Designing an antibody Fv against a MarR-family regulator

The target is a bacterial MarR-family transcriptional regulator.

Target sequence: MSIMKTKTSHSSRGPLLDKQLCFALHSTSLAMSKVYRKLLGPLGLTYSQYLVMMVLWEQDGLILSDIGRRLFLDSATLTPLLKRMEGAGLLLRQRDPSDERQVIVSLTPRGRALQEQAQSVPQGIARAAACSSEEVELLKAHLERLREALAVAEAN

Starting Fv, with VH and VL each numbered sequentially: VH: QVQLLQGGAGLLKPSETLSLTCAVYGGSLSDYDWSWIRQPPGKGLEWIGEISSSGITDYNPSLESRISISVDTSKNQVFLRVRFVTAADTAVYFCSGTHGKDEGFYVLDIWGQGTMVTVSS VL: DIVMTQSPLSLPVTPGEPASISCRSSQSLLDLDGDLLLVWYLQKPGQAPHLLIYLASNRASGVPGRFSGSGSGTDFTLKISRVEVEDVGVYYCMQDLHATLTFGQGTKLEIK

Here is the predicted structure of the unmutated complex.
Amino acid sequence: MSIMKTKTSHSSRGPLLDKQLCFALHSTSLAMSKVYRKLLGPLGLTYSQYLVMMVLWEQDGLILSDIGRRLFLDSATLTPLLKRMEGAGLLLRQRDPSDERQVIVSLTPRGRALQEQAQSVPQGIARAAACSSEEVELLKAHLERLREALAVAEAN
Amino acid sequence: QVQLLQGGAGLLKPSETLSLTCAVYGGSLSDYDWSWIRQPPGKGLEWIGEISSSGITDYNPSLESRISISVDTSKNQVFLRVRFVTAADTAVYFCSGTHGKDEGFYVLDIWGQGTMVTVSS
Amino acid sequence: DIVMTQSPLSLPVTPGEPASISCRSSQSLLDLDGDLLLVWYLQKPGQAPHLLIYLASNRASGVPGRFSGSGSGTDFTLKISRVEVEDVGVYYCMQDLHATLTFGQGTKLEIK
């Protein structure tokens, strides 16, 4: 049966790793994390801390749930991250005097000062990606549409 | 070297308020977050809640309607109050300090000796 | 709440032999930075718990090298390469990924 073996001998049946969108996203995220580690090391920030800092650099004094909404994180996940950042002297958490159920998050002077040092991080990521600004915007738009579609599917 | 010394009532009747203290020696309250953990006799550990160095409290949802955690910076003490106790609140109560240093993230690394609290049935 | 499940709940061991304790979480303990937020404590008889392992695999200061932690996602293991009589007590895993800290039920290690 020498001919019969060719129909099944090397056939790869799915699902195939290299064809999976989920793996492309996962492996890209790992690669980006390595680049961010190099860029953020001098600032003393982890990637998750950097995300929170960017939100607060845009608008300081936000309630915890608003930061979570911006970052796609629930409060149970965000609270420990903020506690560690507070311990590192980057921000403060305080009860909202007008509604004590709310926690207001604000930058310390040290946290505010890091914004200037962080100006080089977006440029470093752009150089590492080696993409034109047009390519970055297109990719970002596609990823955002995918995220929206996945959120709708989960809700159904 | 930070050390914790616990005090407070040990025997209570149902519906009373449990009040416990944790005195901090060799360090400042502002350097740590402070947690309370309890352990019913012969059972495992249950986190009650914490108070941050900035005064923000976080409580175990199963208990939050009945508990409060506070500090007195002038006495360098942490307090736990549990209202409307029942026999189910019988346990050894520990206070613990967590350090925000980069050695560990949320690590309960400093513990008091524990205070046994018995609520009569 | 993240549910932490330990096995075995009772572990009799002969001194000098290895021991292995399993901890499983109801959801992944991997944070956004790639760290596994799993902690191990030992409570010796009559004492408060003390820290053994943090971030799933890092030994705390002063913890003997015979203790090691490992794991991924939802499955974690504490190993003792050669049990000593002073290792008796109850071992707890704990997660610190979420605001409400939760512990496993405990594994009582005792000498046969």

Every structure and every verdict on binding here comes from computation, not from experiment.

1. What does VH T57V + VL D33G do? VH Thr57 grazes target Arg95, while VL Asp33 in CDR-L1 packs against target Thr46 and Ser48 and hydrogen-bonds to their side chains and the Tyr47 and Ser48 backbone. Predicted affinity falls sharply, so the starting design remains the running best. The variant has no reliable modelled pose. Losing the aspartate's hydrogen bonds is the likely cause, though the replacements are not separated.

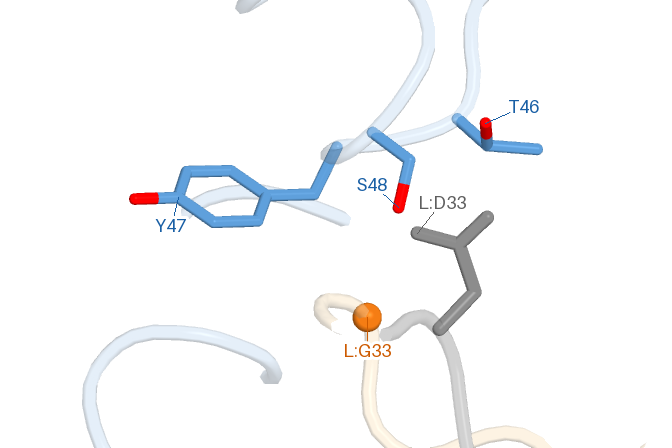
VL D33G near target Thr46, Tyr47 and Ser48, with the old side chain gray, the new one orange and target residues blue. The close-ups each come from a single predicted structure, whose polar contacts are dashed; the text follows the consensus of the predictions, so the two can differ.

2. How does VH Y106R fare? Tyr106 in CDR-H3 rests against target Lys83. The replacement is predicted to be beneficial and gives the new running best. Arg106 sits near the like-charged lysine, VL Ala99 gains packing with target Ala76, and VH Ser54 loses its hydrogen bond to the target Arg93 backbone. These mixed changes do not clearly explain the gain.

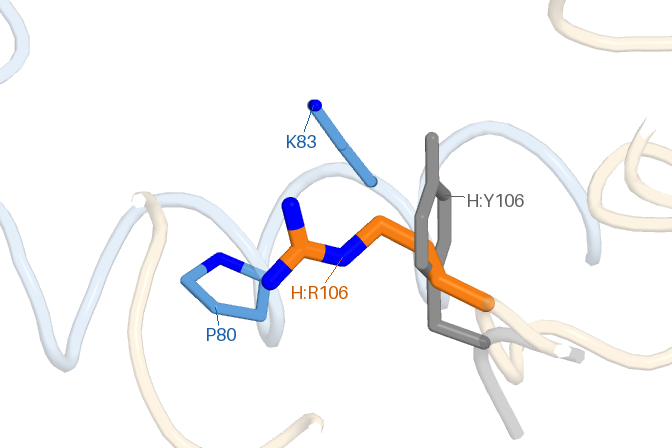
VH Y106R beside target Pro80 and Lys83.

3. What follows from VH T57V + D58G? In CDR-H2, Thr57 now makes a backbone hydrogen bond to target Arg95, and Asp58 forms a salt bridge with target Arg93. Predicted affinity falls, and the pair is dropped. Val57 only brushes Arg95, and Gly58 has no lasting target contact. Either lost interaction could be responsible, and glycine may also loosen the loop.

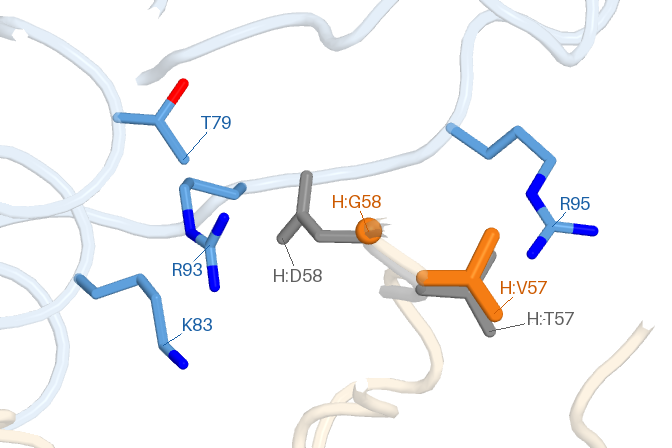
VH T57V + D58G with target Thr79, Lys83, Arg93 and Arg95.

4. What about VH S54H + D58N? Ser54 hydrogen-bonds to target Glu86, and Asp58 pairs with target Arg93. This variant is predicted to be strongly deleterious and is set aside. It cannot be placed confidently on the target. Histidine may be too bulky for the serine's site, and asparagine lacks the charge for a salt bridge, but neither effect is isolated.

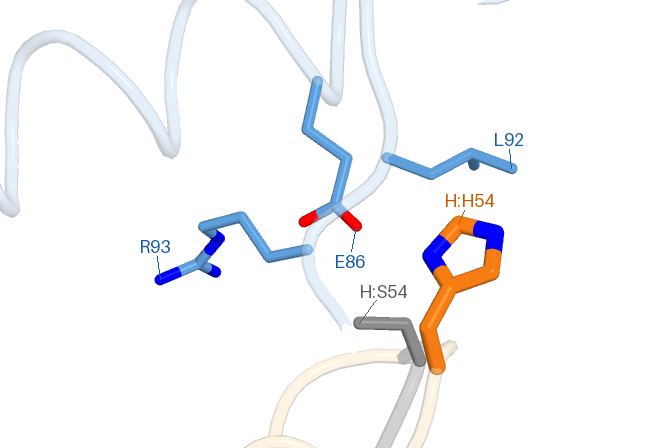
VH S54H near target Glu86, Leu92 and Arg93.

5. What happens with VL D33E + L37Q? Asp33 hydrogen-bonds along target Thr46 to Ser48, while Leu37 lightly contacts target Arg84. Predicted affinity falls steeply, and the running best stands. Glu33 holds on to Thr46 but loses Tyr47 and Ser48, Gln37 still only grazes Arg84, and VL Leu32 adds packing with target Thr77. The longer acid probably fits the hydrogen-bonding site poorly.

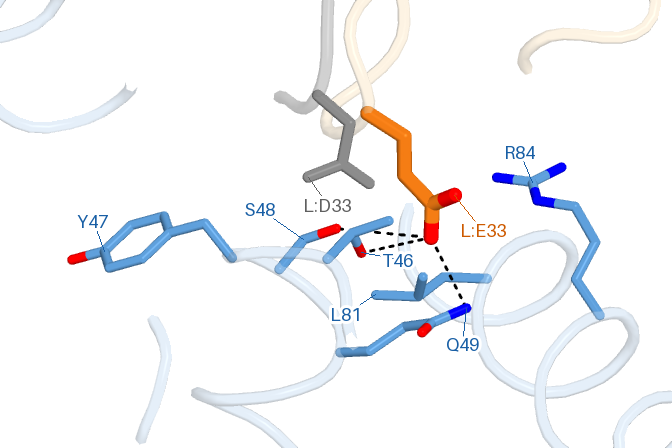
VL D33E with target Thr46, Tyr47, Ser48 and nearby residues.

6. What does VL D33E do alone? Asp33 again starts out bonded to target Thr46, Tyr47 and Ser48. The replacement is predicted to be highly deleterious and is discarded. No dependable pose emerges. Glutamate is thus enough for a large loss without L37Q, which suggests that the site needs aspartate's reach and that charge alone will not do.

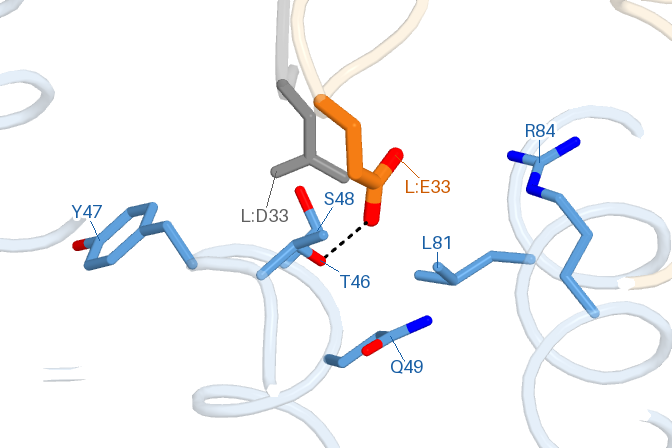
VL D33E alone, with target Thr46 to Gln49, Leu81 and Arg84.

7. Does VH T57S make a difference? Thr57 uses its backbone to hydrogen-bond to target Arg95. The change is predicted to be neutral, and the running best keeps threonine. Ser57 makes the same bond, so threonine's methyl group appears to contribute little.

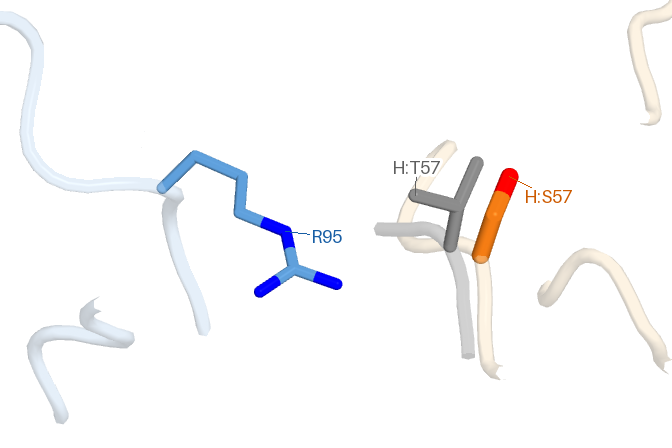
VH T57S beside target Arg95.

8. How does VH S52Y + I56L turn out? In CDR-H2, Ser52 just reaches target Arg93, and Ile56 lies against Arg93 and Gln94 on a target strand. Predicted affinity falls a long way, and neither replacement is kept. Modelling finds no convincing pose. Tyrosine may crowd the strand, or leucine's different branching may spoil the fit; this variant cannot distinguish the two.

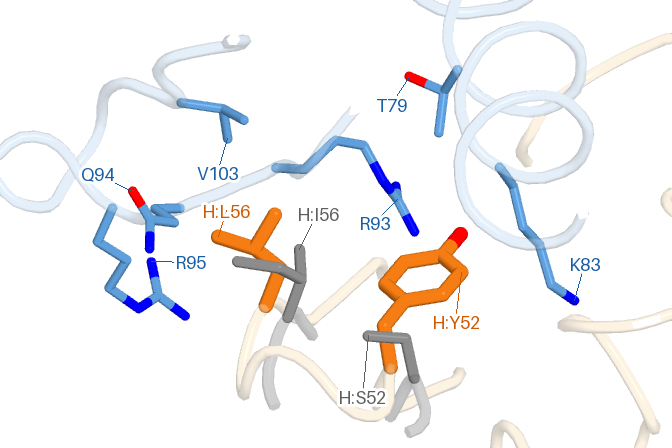
VH S52Y + I56L with target residues including Arg93, Gln94, Arg95 and Val103.

9. What comes of VL L32M + D96N? Leu32 in CDR-L1 packs against target Ser48 and Leu73, and Asp96 in CDR-L3 skims target Pro80. Predicted affinity rises, and both replacements enter the running best. Met32 keeps the same partners, while Asn96 makes no persistent target contact. Flexible methionine may settle more comfortably, or removing a charge may help, but the contacts do not decide it.

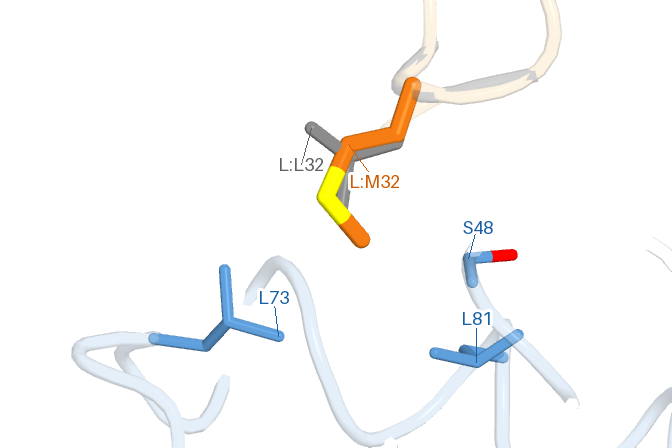
VL L32M near target Ser48, Leu73 and Leu81.

10. What is the effect of VL D33N? Asp33 hydrogen-bonds to the target Thr46 and Ser48 side chains and the Tyr47 and Ser48 backbone. The variant is predicted to be strongly deleterious, so aspartate stays. Asn33 retains much of the network and adds a backbone hydrogen bond to target Arg37, but loses the bond to Thr46. A neutral amide is probably a poorer acceptor here than a carboxylate of similar size.

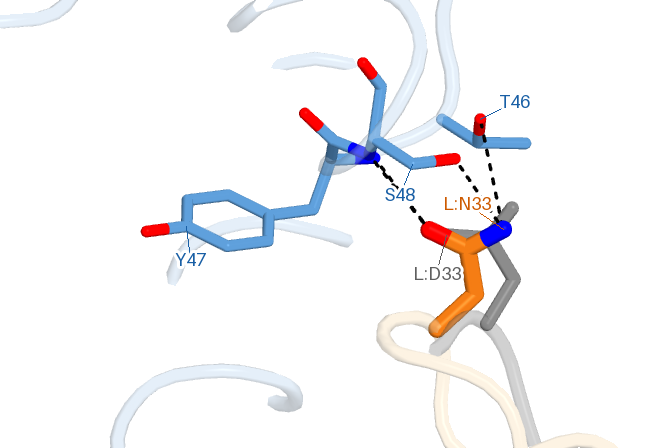
VL D33N beside target Thr46, Tyr47 and Ser48.

11. Where does VH R106G lead? Arg106 lies close to the positive charge of target Lys83. Predicted affinity falls, and the running best retains arginine. Gly106 has no stable contact with the target. Relieving charge repulsion is evidently not enough; perhaps CDR-H3 needs a residue less flexible than glycine here to hold its shape.

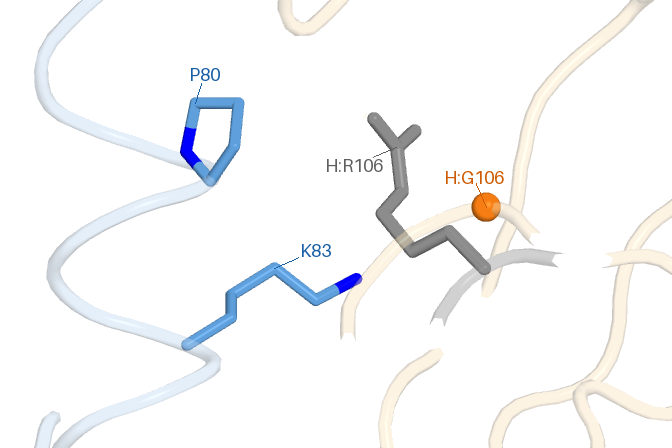
VH R106G with target Pro80 and Lys83.

12. How does VL M32I compare? Met32 sits against target Ser48 and Leu73. The replacement is predicted to be deleterious, and methionine remains. Ile32 keeps both partners and adds target Tyr47, so the contacts do not account for the loss. A side chain branched next to the backbone may fit less easily than leucine or methionine.

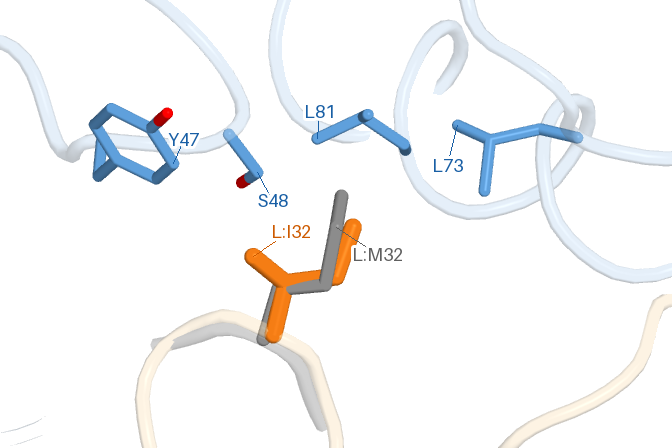
VL M32I near target Tyr47, Ser48, Leu73 and Leu81.

13. What does VH G100I change? Gly100 in CDR-H3 makes glancing contact with target Lys83, Arg84 and Gly87. Predicted affinity rises, making this variant the running best. Ile100 itself only brushes Gly87, but VH Ile56 gains packing with target Val103. The benefit may be indirect, through a stiffer loop or a small shift in how the Fv sits.

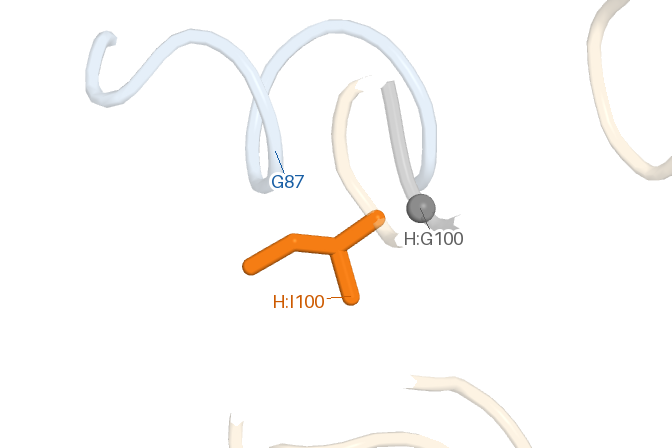
VH G100I beside target Gly87.

14. What happens with VL D33T? Asp33 still makes its hydrogen bonds to target Thr46, Tyr47 and Ser48. Predicted affinity falls sharply, leaving the running best unchanged. The variant's placement on the target is uncertain. Threonine is uncharged and shorter in reach, so it probably cannot reproduce the carboxylate's bonds.

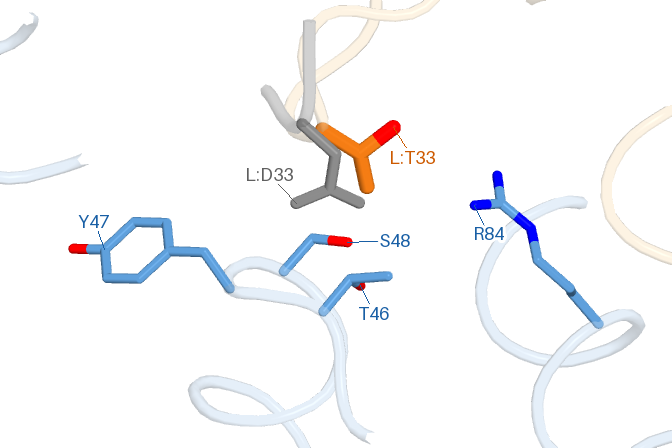
VL D33T laid onto the earlier design's pose, with target Thr46, Tyr47, Ser48 and Arg84.

15. How does VH R106N + VL A99I fare? VH Arg106 neighbours target Lys83, while VL Ala99 in CDR-L3 packs against target Ala76 and Thr79 and shares a backbone-to-backbone hydrogen bond with Ala76. The pair is predicted to be beneficial and is carried forward. Asn106 only grazes Lys83, and Ile99 keeps alanine's contacts while reaching target Pro80. VL Met32 also gains packing with target Leu51, and VL His98 with target Thr77. Reduced repulsion and fuller packing may both contribute, but neither replacement is tested alone.

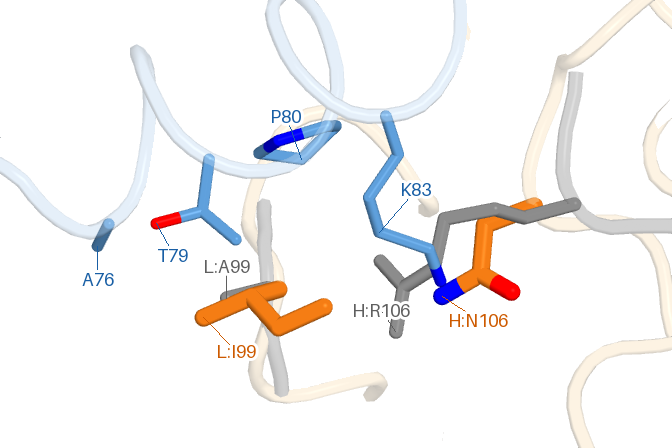
VH R106N + VL A99I with target Ala76, Thr79, Pro80 and Lys83.

Variant 15 is the best overall and is predicted, with a confidently modelled interface, to bind far better than the start. Relative to the start, it carries VH G100I + Y106N and VL L32M + D96N + A99I.

Final sequence: VH: QVQLLQGGAGLLKPSETLSLTCAVYGGSLSDYDWSWIRQPPGKGLEWIGEISSSGITDYNPSLESRISISVDTSKNQVFLRVRFVTAADTAVYFCSGTHIKDEGFNVLDIWGQGTMVTVSS VL: DIVMTQSPLSLPVTPGEPASISCRSSQSLLDMDGDLLLVWYLQKPGQAPHLLIYLASNRASGVPGRFSGSGSGTDFTLKISRVEVEDVGVYYCMQNLHITLTFGQGTKLEIK

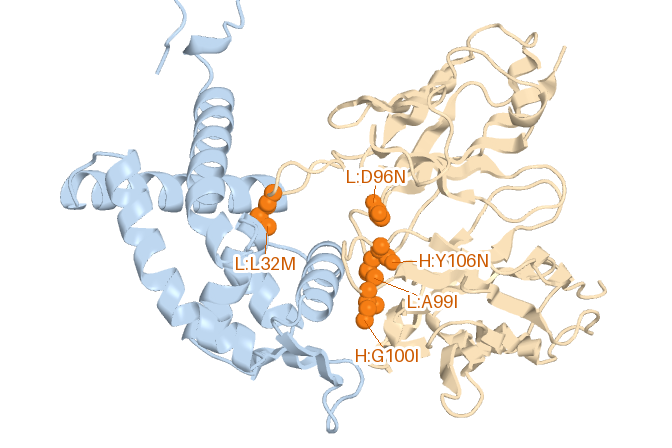
The whole final complex, with the target pale blue, the binder pale orange and side chains that differ from the start as orange spheres.

What does this target want from a binder? Above all, the predictions favor aspartate at VL position 33, where a short carboxylate meets the hydroxyls and backbone of target Thr46 to Ser48 at the start of a helix. They also favor designs with nonpolar packing nearby: VL Met32 against target Ser48, Leu51 and Leu73, and VL Ile99 against target Ala76, Thr79 and Pro80, though each arrives with another replacement. VL His98 adds packing and a hydrogen bond to target Thr77.

In VH, the favored design offers the acidic Asp33 and Glu50 to target Lys83, the small hydroxyl of Ser54 to target Glu86, and the ring of Phe105 to target Arg84. VH Ile56 covers target Arg93, Gln94 and Val103, and the VH Gly55 backbone bonds to target Arg95. Isoleucine is preferred to glycine at VH position 100 despite little direct contact.

The predictions argue against replacing VL Asp33, even with glutamate or asparagine, and against isoleucine at VL position 32 or glycine at VH position 106. They also suggest caution about enlarging VH Ser52 or Ser54 and about removing the charge of VH Asp58, although that evidence comes only from paired replacements.